Client: My target is human carboxypeptidase Z (CPZ): NPAGECHRPPAADSATCVDLQLRTCSDAAYNHTTFPNLLQHRSWEVVEASSEYILLSVLHQLLEGQCNPDLRLLGCAVLAPRCEGGWVRRPCRHICEGLREVCQPAFDAIDMAWPYFLDCHRYFTREDEGCYDP
My starting nanobody is: QVQLQESGGGLVQPGGSLRLSCAASGFTFDSYGMSWVRQAPGEGREWVSSINPSGGRTYYADSVKGRFTIARDNVKNTLYLLMDSLKSDDTAVYYCAKPYSGKWLFPFDYWGQGTQVTVSS

This is the structural model for those sequences.
Amino acid sequence: NPAGECHRPPAADSATCVDLQLRTCSDAAYNHTTFPNLLQHRSWEVVEASSEYILLSVLHQLLEGQCNPDLRLLGCAVLAPRCEGGWVRRPCRHICEGLREVCQPAFDAIDMAWPYFLDCHRYFTREDEGCYDP
Amino acid sequence: QVQLQESGGGLVQPGGSLRLSCAASGFTFDSYGMSWVRQAPGEGREWVSSINPSGGRTYYADSVKGRFTIARDNVKNTLYLLMDSLKSDDTAVYYCAKPYSGKWLFPFDYWGQGTQVTVSS
């Protein structure tokens, strides 16, 4: 009840949790995710064929190990968002912003823009809105 | 209209060589970096190699480094992948891919139809 300031799960965060099946994200701190993901992919086949996942899977090579694993795990939180107990948890914006600041020189060195699918204001939520640290 | 057409695939024995080509049209080829991506049966797509617009900088996946060479001909609007010392693990459909922005290597917005490379003894 928004008028009573009661904390109840938003209906949009109710979800069927499925096993996380991305090799690139196997070391995530959670085991379950949901579809659609934050980029609106609806199946593992779509995710694994996507340019976003391909980039995420090779970022460590392109950046010569810099920002790994934190940057990779940040991307995992977008492509395979945490789902626990029927609830979707969104990753924290401040973690995204901190990583962008630290990692931007590594991207500049290879003439690569910060990935569009890691837009900190579009896919990541504030702490006062119930986010988690990926 | 952006079009990418791969060719040069085929059947080859382990240790053999192939040269793949990708003919590009419908965009200013020399303003874009380009990439090769492959997909083995039953697997997701795997990045293979990328090259910047001028051809002066090249990037390779660890699995192909030292064996594959990416090149481009900006007069003919053609991307190449020279594959040497081929292994059975290199069996896949190979795609050339164009990035969304010419300044960047990822993400990709257009893909070719692919060319099949089969390495078998």

Consultant: All structures and binding effects here are computed predictions, not experimental measurements.

Client: Numbering sequentially along each chain, is the R57F variant in CDR2 worth synthesizing if my goal is tighter binding?

Consultant: No, the prediction is that it probably binds worse. Neither it nor the starting design can be placed reliably on the target, so no contacts explain the difference. The starting design remains the parent, the best so far.

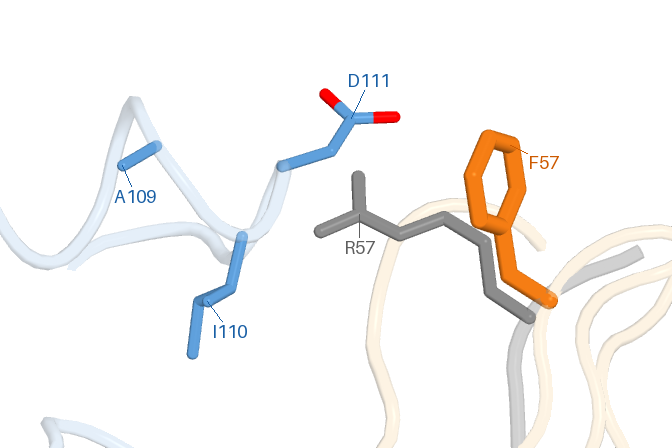
R57F is shown near target Ala109, Ile110 and Asp111, with the old side chain gray, the new one orange and target residues blue. Here and below, any dashes link polar atoms that lie close in one sampled model; only those that persist from model to model count as bonds in the text.

Client: Is the design with both W104Y and L105W in CDR3 a stronger binder?

Consultant: Yes, it is predicted to be far stronger, and it settles into a defined pose where the parent has none. Binder Tyr104 rests against the target loop at Asp111, Met112 and Ala113. Binder Trp105 contacts target Val58 and Leu62 on a helix and Met112 on the loop, and hydrogen-bonds to the backbone of target Ile110. An indole suits such a site, offering a broad nonpolar face and an NH donor. The mutations come together, so neither takes sole credit. Both carry forward in the new parent.

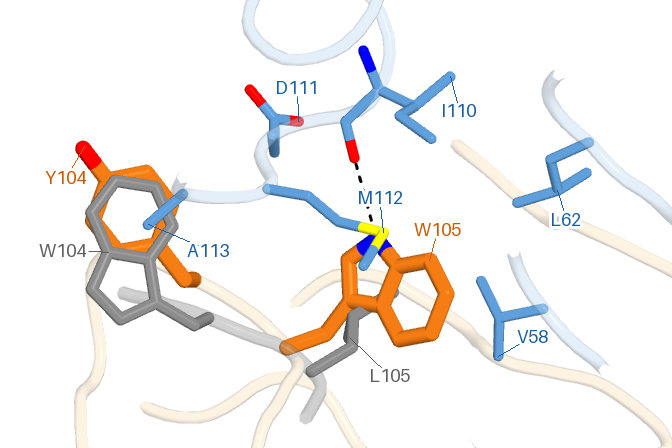
W104Y and L105W are shown with target Val58, Leu62 and Ile110 through Ala113.

Client: Gain, loss or no change from F108M in CDR3?

Consultant: Essentially no change in predicted affinity. Binder Phe108 only grazes target Ser51 and Ile54. Methionine lies against Ile54, and its backbone hydrogen-bonds to Ser51. Elsewhere, binder Phe106 gains contact with target Phe117, while binder Trp47 loses target Gln61. A flexible nonpolar chain seems an adequate substitute without being an improvement, so the parent keeps Phe108.

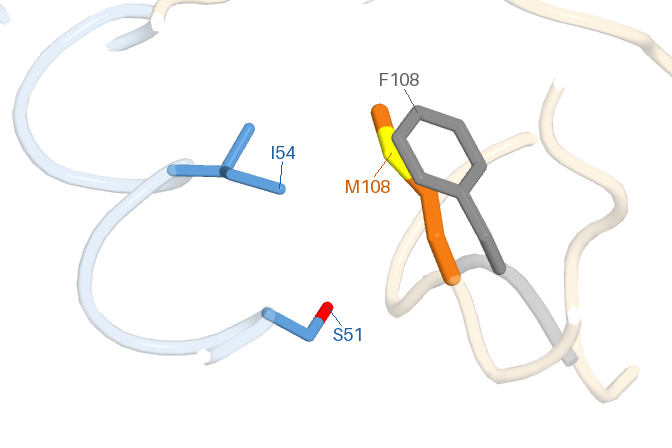
F108M is shown beside target Ser51 and Ile54.

Client: Explain whether the W105A variant gains or loses affinity compared with the parent.

Consultant: It loses a great deal of predicted affinity and no longer has a reliable pose. Alanine's methyl group presumably cannot span target Val58, Leu62 and Met112, and it cannot donate the hydrogen bond to target Ile110. Since binder Tyr104 is still present, this shows that Trp105 matters in its own right.

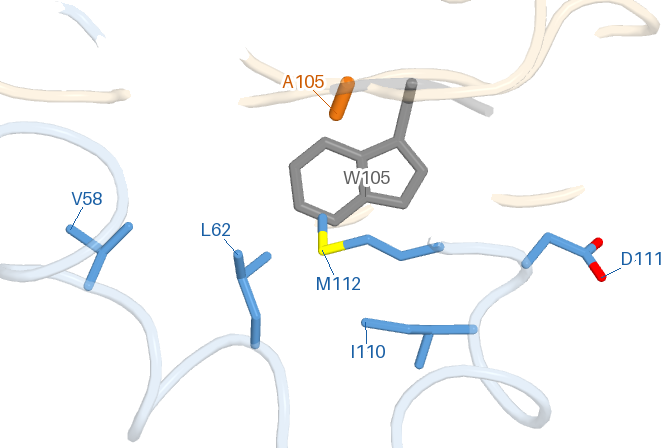
W105A is shown with target Val58, Leu62, Ile110 and Met112.

Client: Evaluate the effect of W105M on affinity for the target.

Consultant: Predicted affinity decreases. Methionine is longer than alanine and also nonpolar, yet it makes no lasting contact where tryptophan bridges the target's helix and loop. Binder Phe106 picks up target Leu62 but loses target Ser51. Hydrophobicity alone appears insufficient here, and Trp105 stays.

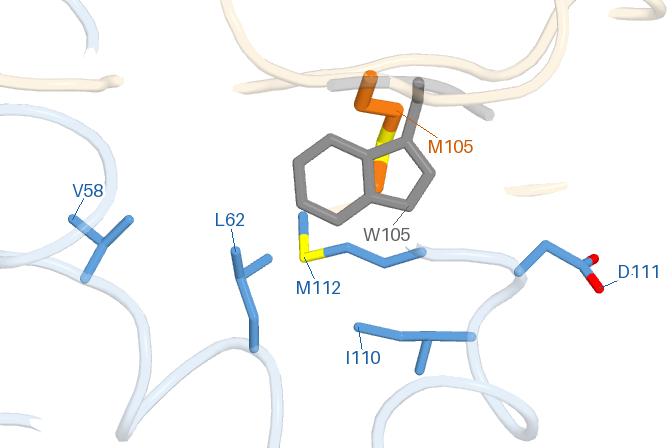
W105M is shown near target Val58, Leu62, Ile110 and Met112.

Client: Does the F108Y variant show enhanced affinity over the parent?

Consultant: No, its computed affinity is diminished. Tyrosine's backbone hydrogen-bonds to target Ser51, but its ring does not settle against target Ile54, which phenylalanine at least brushes. Despite new contacts elsewhere, binder Trp105 loses target Val58 and its bond to target Ile110. Accommodating the hydroxyl may disturb that anchor. The parent is unchanged.

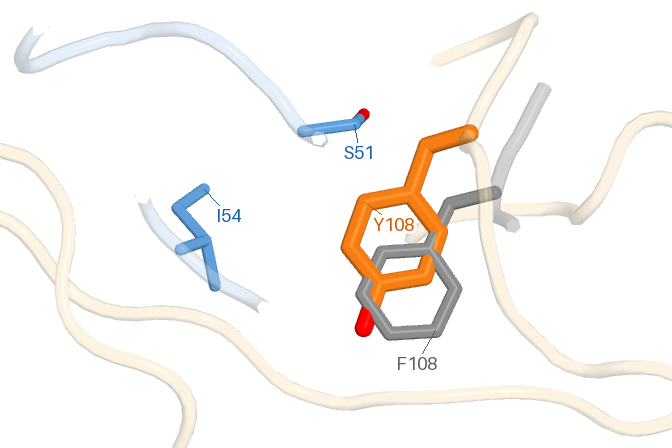
F108Y is shown with target Ser51 and Ile54.

Client: Is F108W worth synthesizing for tighter binding?

Consultant: Yes, likely worth it, as it is predicted to bind better. Tryptophan makes real contact with target Ile54, where phenylalanine only skims the surface. The larger ring probably reaches this nonpolar helix residue more easily. Binder Trp111 gives up its own contact with target Ile54, and binder Arg45 trades a hydrogen bond with the backbone of target Glu48 for one with that of Ala49. This design becomes the parent.

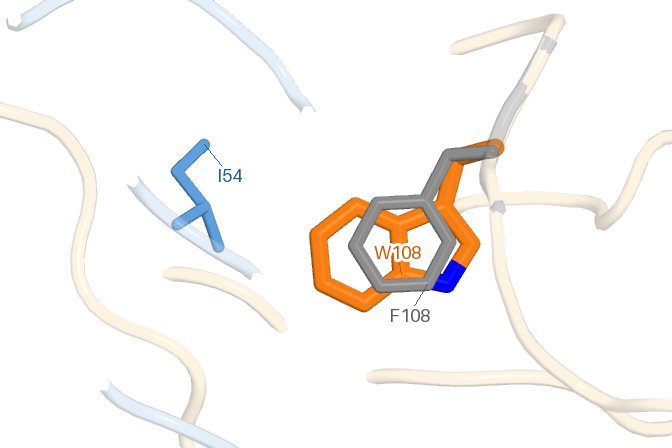
F108W is shown beside target Ile54.

Client: Is the W105I variant a stronger binder?

Consultant: No, it is expected to be weaker. In this parent, binder Trp105 touches target Val58, Leu62, Asp111 and Met112 and bonds to the Ile110 backbone. Isoleucine retains only Asp111, adding a hydrogen bond between their backbones. Its short, branched chain seems unable to reach the helix, so it is not carried forward.

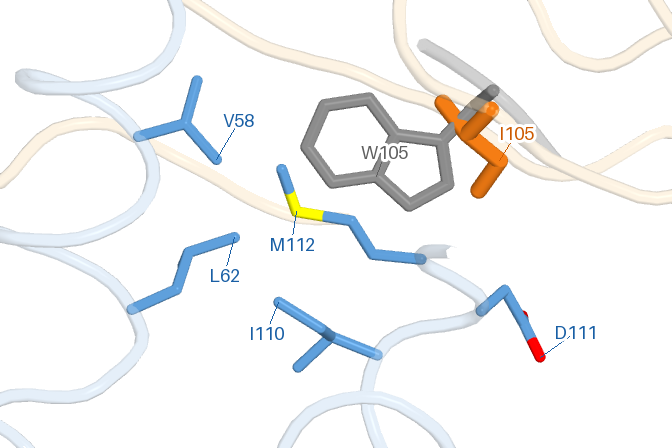
W105I is shown with target Val58, Leu62 and Ile110 through Met112.

Client: Gain, loss or no change from W105K?

Consultant: A large predicted loss, with no dependable pose. Lysine is long, but it lacks the flat ring and would bring a charge among the target's nonpolar Val58, Leu62 and Met112. Nearby target Asp111 apparently does not compensate. The parent stands.

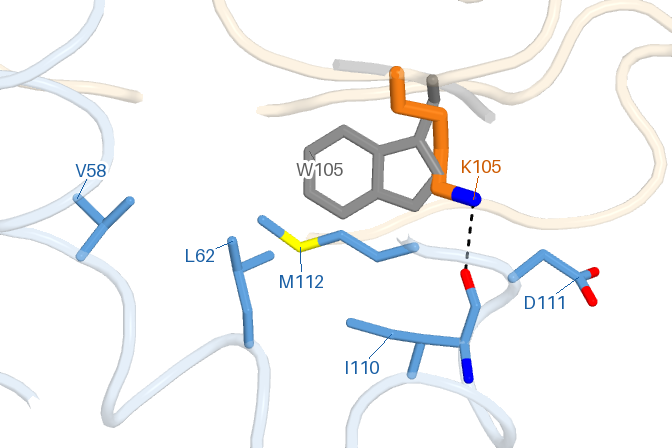
W105K is shown near target Val58, Leu62, Asp111 and Met112.

Client: Explain whether Y59W in CDR2 gains or loses affinity compared with the parent.

Consultant: It gains predicted affinity by a wide margin. Binder Tyr59 contacts target Leu62 and Ile110 and hydrogen-bonds to Asp111. Tryptophan gives up that bond and Leu62, lying against both Ile110 and Asp111. Meanwhile, binder Phe106 gains target Tyr116 and Phe117, and binder Trp108 gains target Ser51, although binder Trp105 loses target Val58. The broader ring may fit the target loop better and help seat CDR3. This is the new parent.

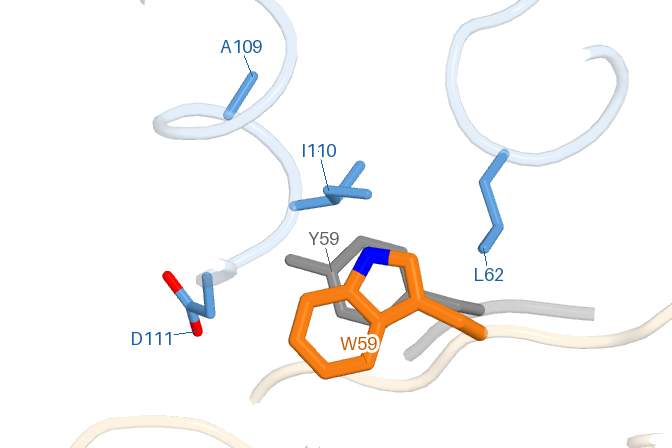
Y59W is shown with target Leu62, Ala109, Ile110 and Asp111.

Client: Evaluate the effect of R57Y on affinity.

Consultant: Modelled affinity decreases sharply. Binder Arg57 forms a salt bridge with target Asp111 and a hydrogen bond to the backbone of target Ala109. With tyrosine, the design cannot be placed with confidence. Losing the positive charge opposite that aspartate is a likely cause, and Arg57 stays.

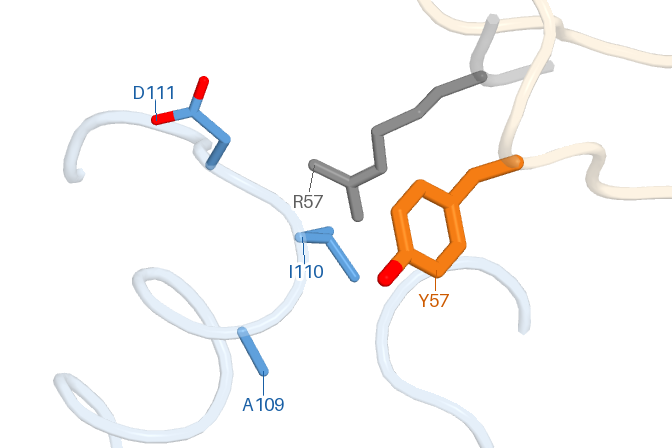
R57Y is shown near target Ala109, Ile110 and Asp111.

Client: Does K103Y in CDR3 show enhanced affinity over the parent?

Consultant: No, predicted affinity is greatly diminished. Binder Lys103 hardly reaches target Asp111, whereas tyrosine both lies against it and hydrogen-bonds to it, so the local contacts do not explain the result. The cost may come from removing a positive charge near the aspartate, or from changes further along CDR3: binder Phe106 loses target Met112 and Phe117, and binder Trp108 loses target Ser51. The parent keeps Lys103.

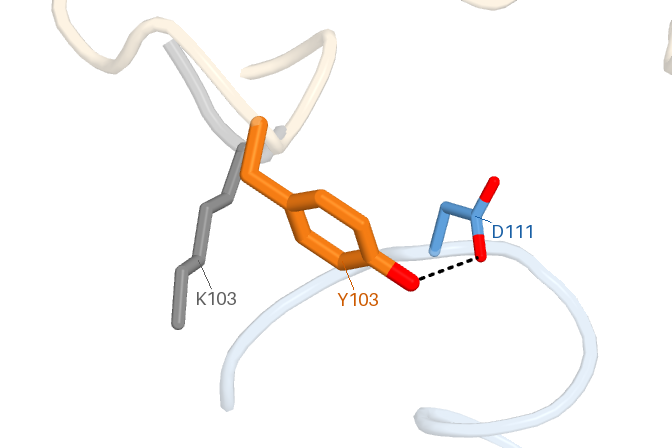
K103Y is shown beside target Asp111.

Client: If I want tighter binding, is W108H worth synthesizing?

Consultant: No, it is predicted to bind far worse. Binder Trp108 rests on target Ser51 and Ile54, while histidine offers only a hydrogen bond from its backbone to Ser51. The pose shifts, and target Asp111 loses both its salt bridge with binder Arg57 and its contact with binder Trp59. New hydrogen bonds and another salt bridge do not make up for this. The smaller, more polar ring probably covers the helix poorly, so Trp108 stays.

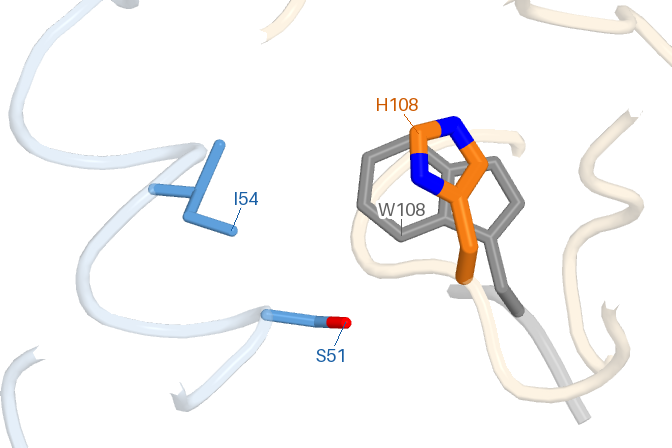
W108H is shown with target Ser51 and Ile54.

Client: Is the design combining W105I and F106S a stronger binder?

Consultant: No, it is predicted to be weaker. In the parent, binder Trp105 engages target Leu62, Ile110 and Met112, while binder Phe106 nestles among target Ser51, Leu55, Met112, Tyr116 and Phe117. The isoleucine and serine make only backbone-to-backbone hydrogen bonds, with target Asp111 and Ala113 respectively, and the binder moves on the target. Lost aromatic packing is a plausible cause. W105I alone is unfavorable in an earlier parent, so the share due to F106S is unclear. Neither mutation is kept.

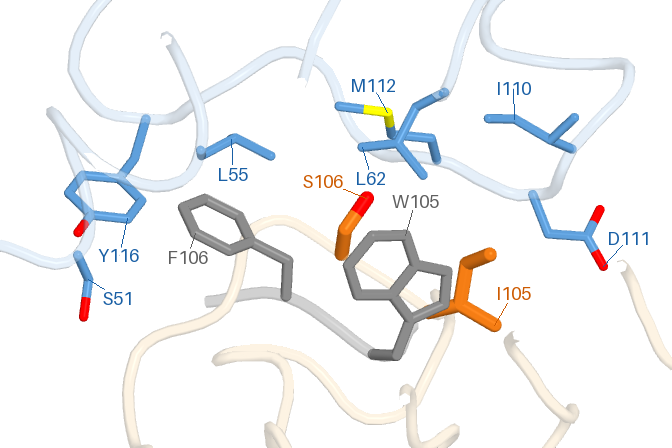
W105I and F106S are shown with target Ser51, Leu55, Leu62, Ile110 through Met112, and Tyr116.

Client: Which design is best overall?

Consultant: The one carrying Y59W, W104Y, L105W and F108W. It is predicted to bind far better than the start, with a confidently modelled interface. Its sequence is: QVQLQESGGGLVQPGGSLRLSCAASGFTFDSYGMSWVRQAPGEGREWVSSINPSGGRTWYADSVKGRFTIARDNVKNTLYLLMDSLKSDDTAVYYCAKPYSGKYWFPWDYWGQGTQVTVSS

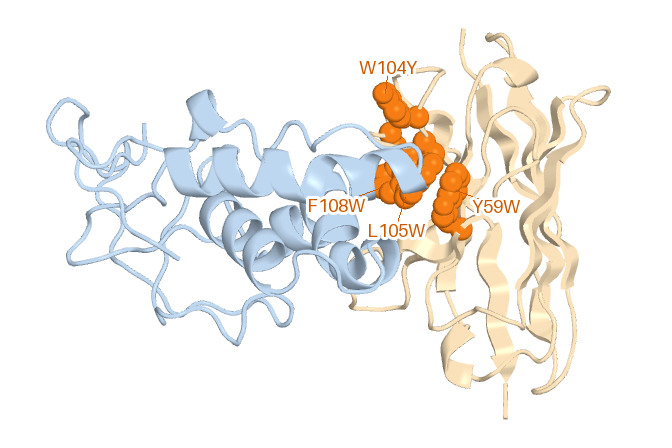
The final complex is shown with the target pale blue, the binder pale orange and side chains that differ from the start as orange spheres.

Client: What does this target want from a binder?

Consultant: The predictions favor large aromatic side chains over its mostly nonpolar helix and loop surface. In the binder, that means Trp105 between target Leu62 and Met112, bonding to the Ile110 backbone; Trp108 against target Ser51 and Ile54; and Trp59 against target Ile110 and Asp111. Binder Tyr104 and Phe106 extend this packing, though neither is varied alone. Framework residues Arg45, Trp47 and Asp62 add contacts along the target's helical surface.

Near target Asp111, the predictions favor keeping the binder's positive Arg57 and Lys103 over the aromatic replacements tried. They disfavor smaller or charged residues at binder position 105 and the more polar rings of tyrosine and histidine at 108. They also argue against trading packing for hydrogen bonds, since several designs gain such bonds yet lose predicted affinity.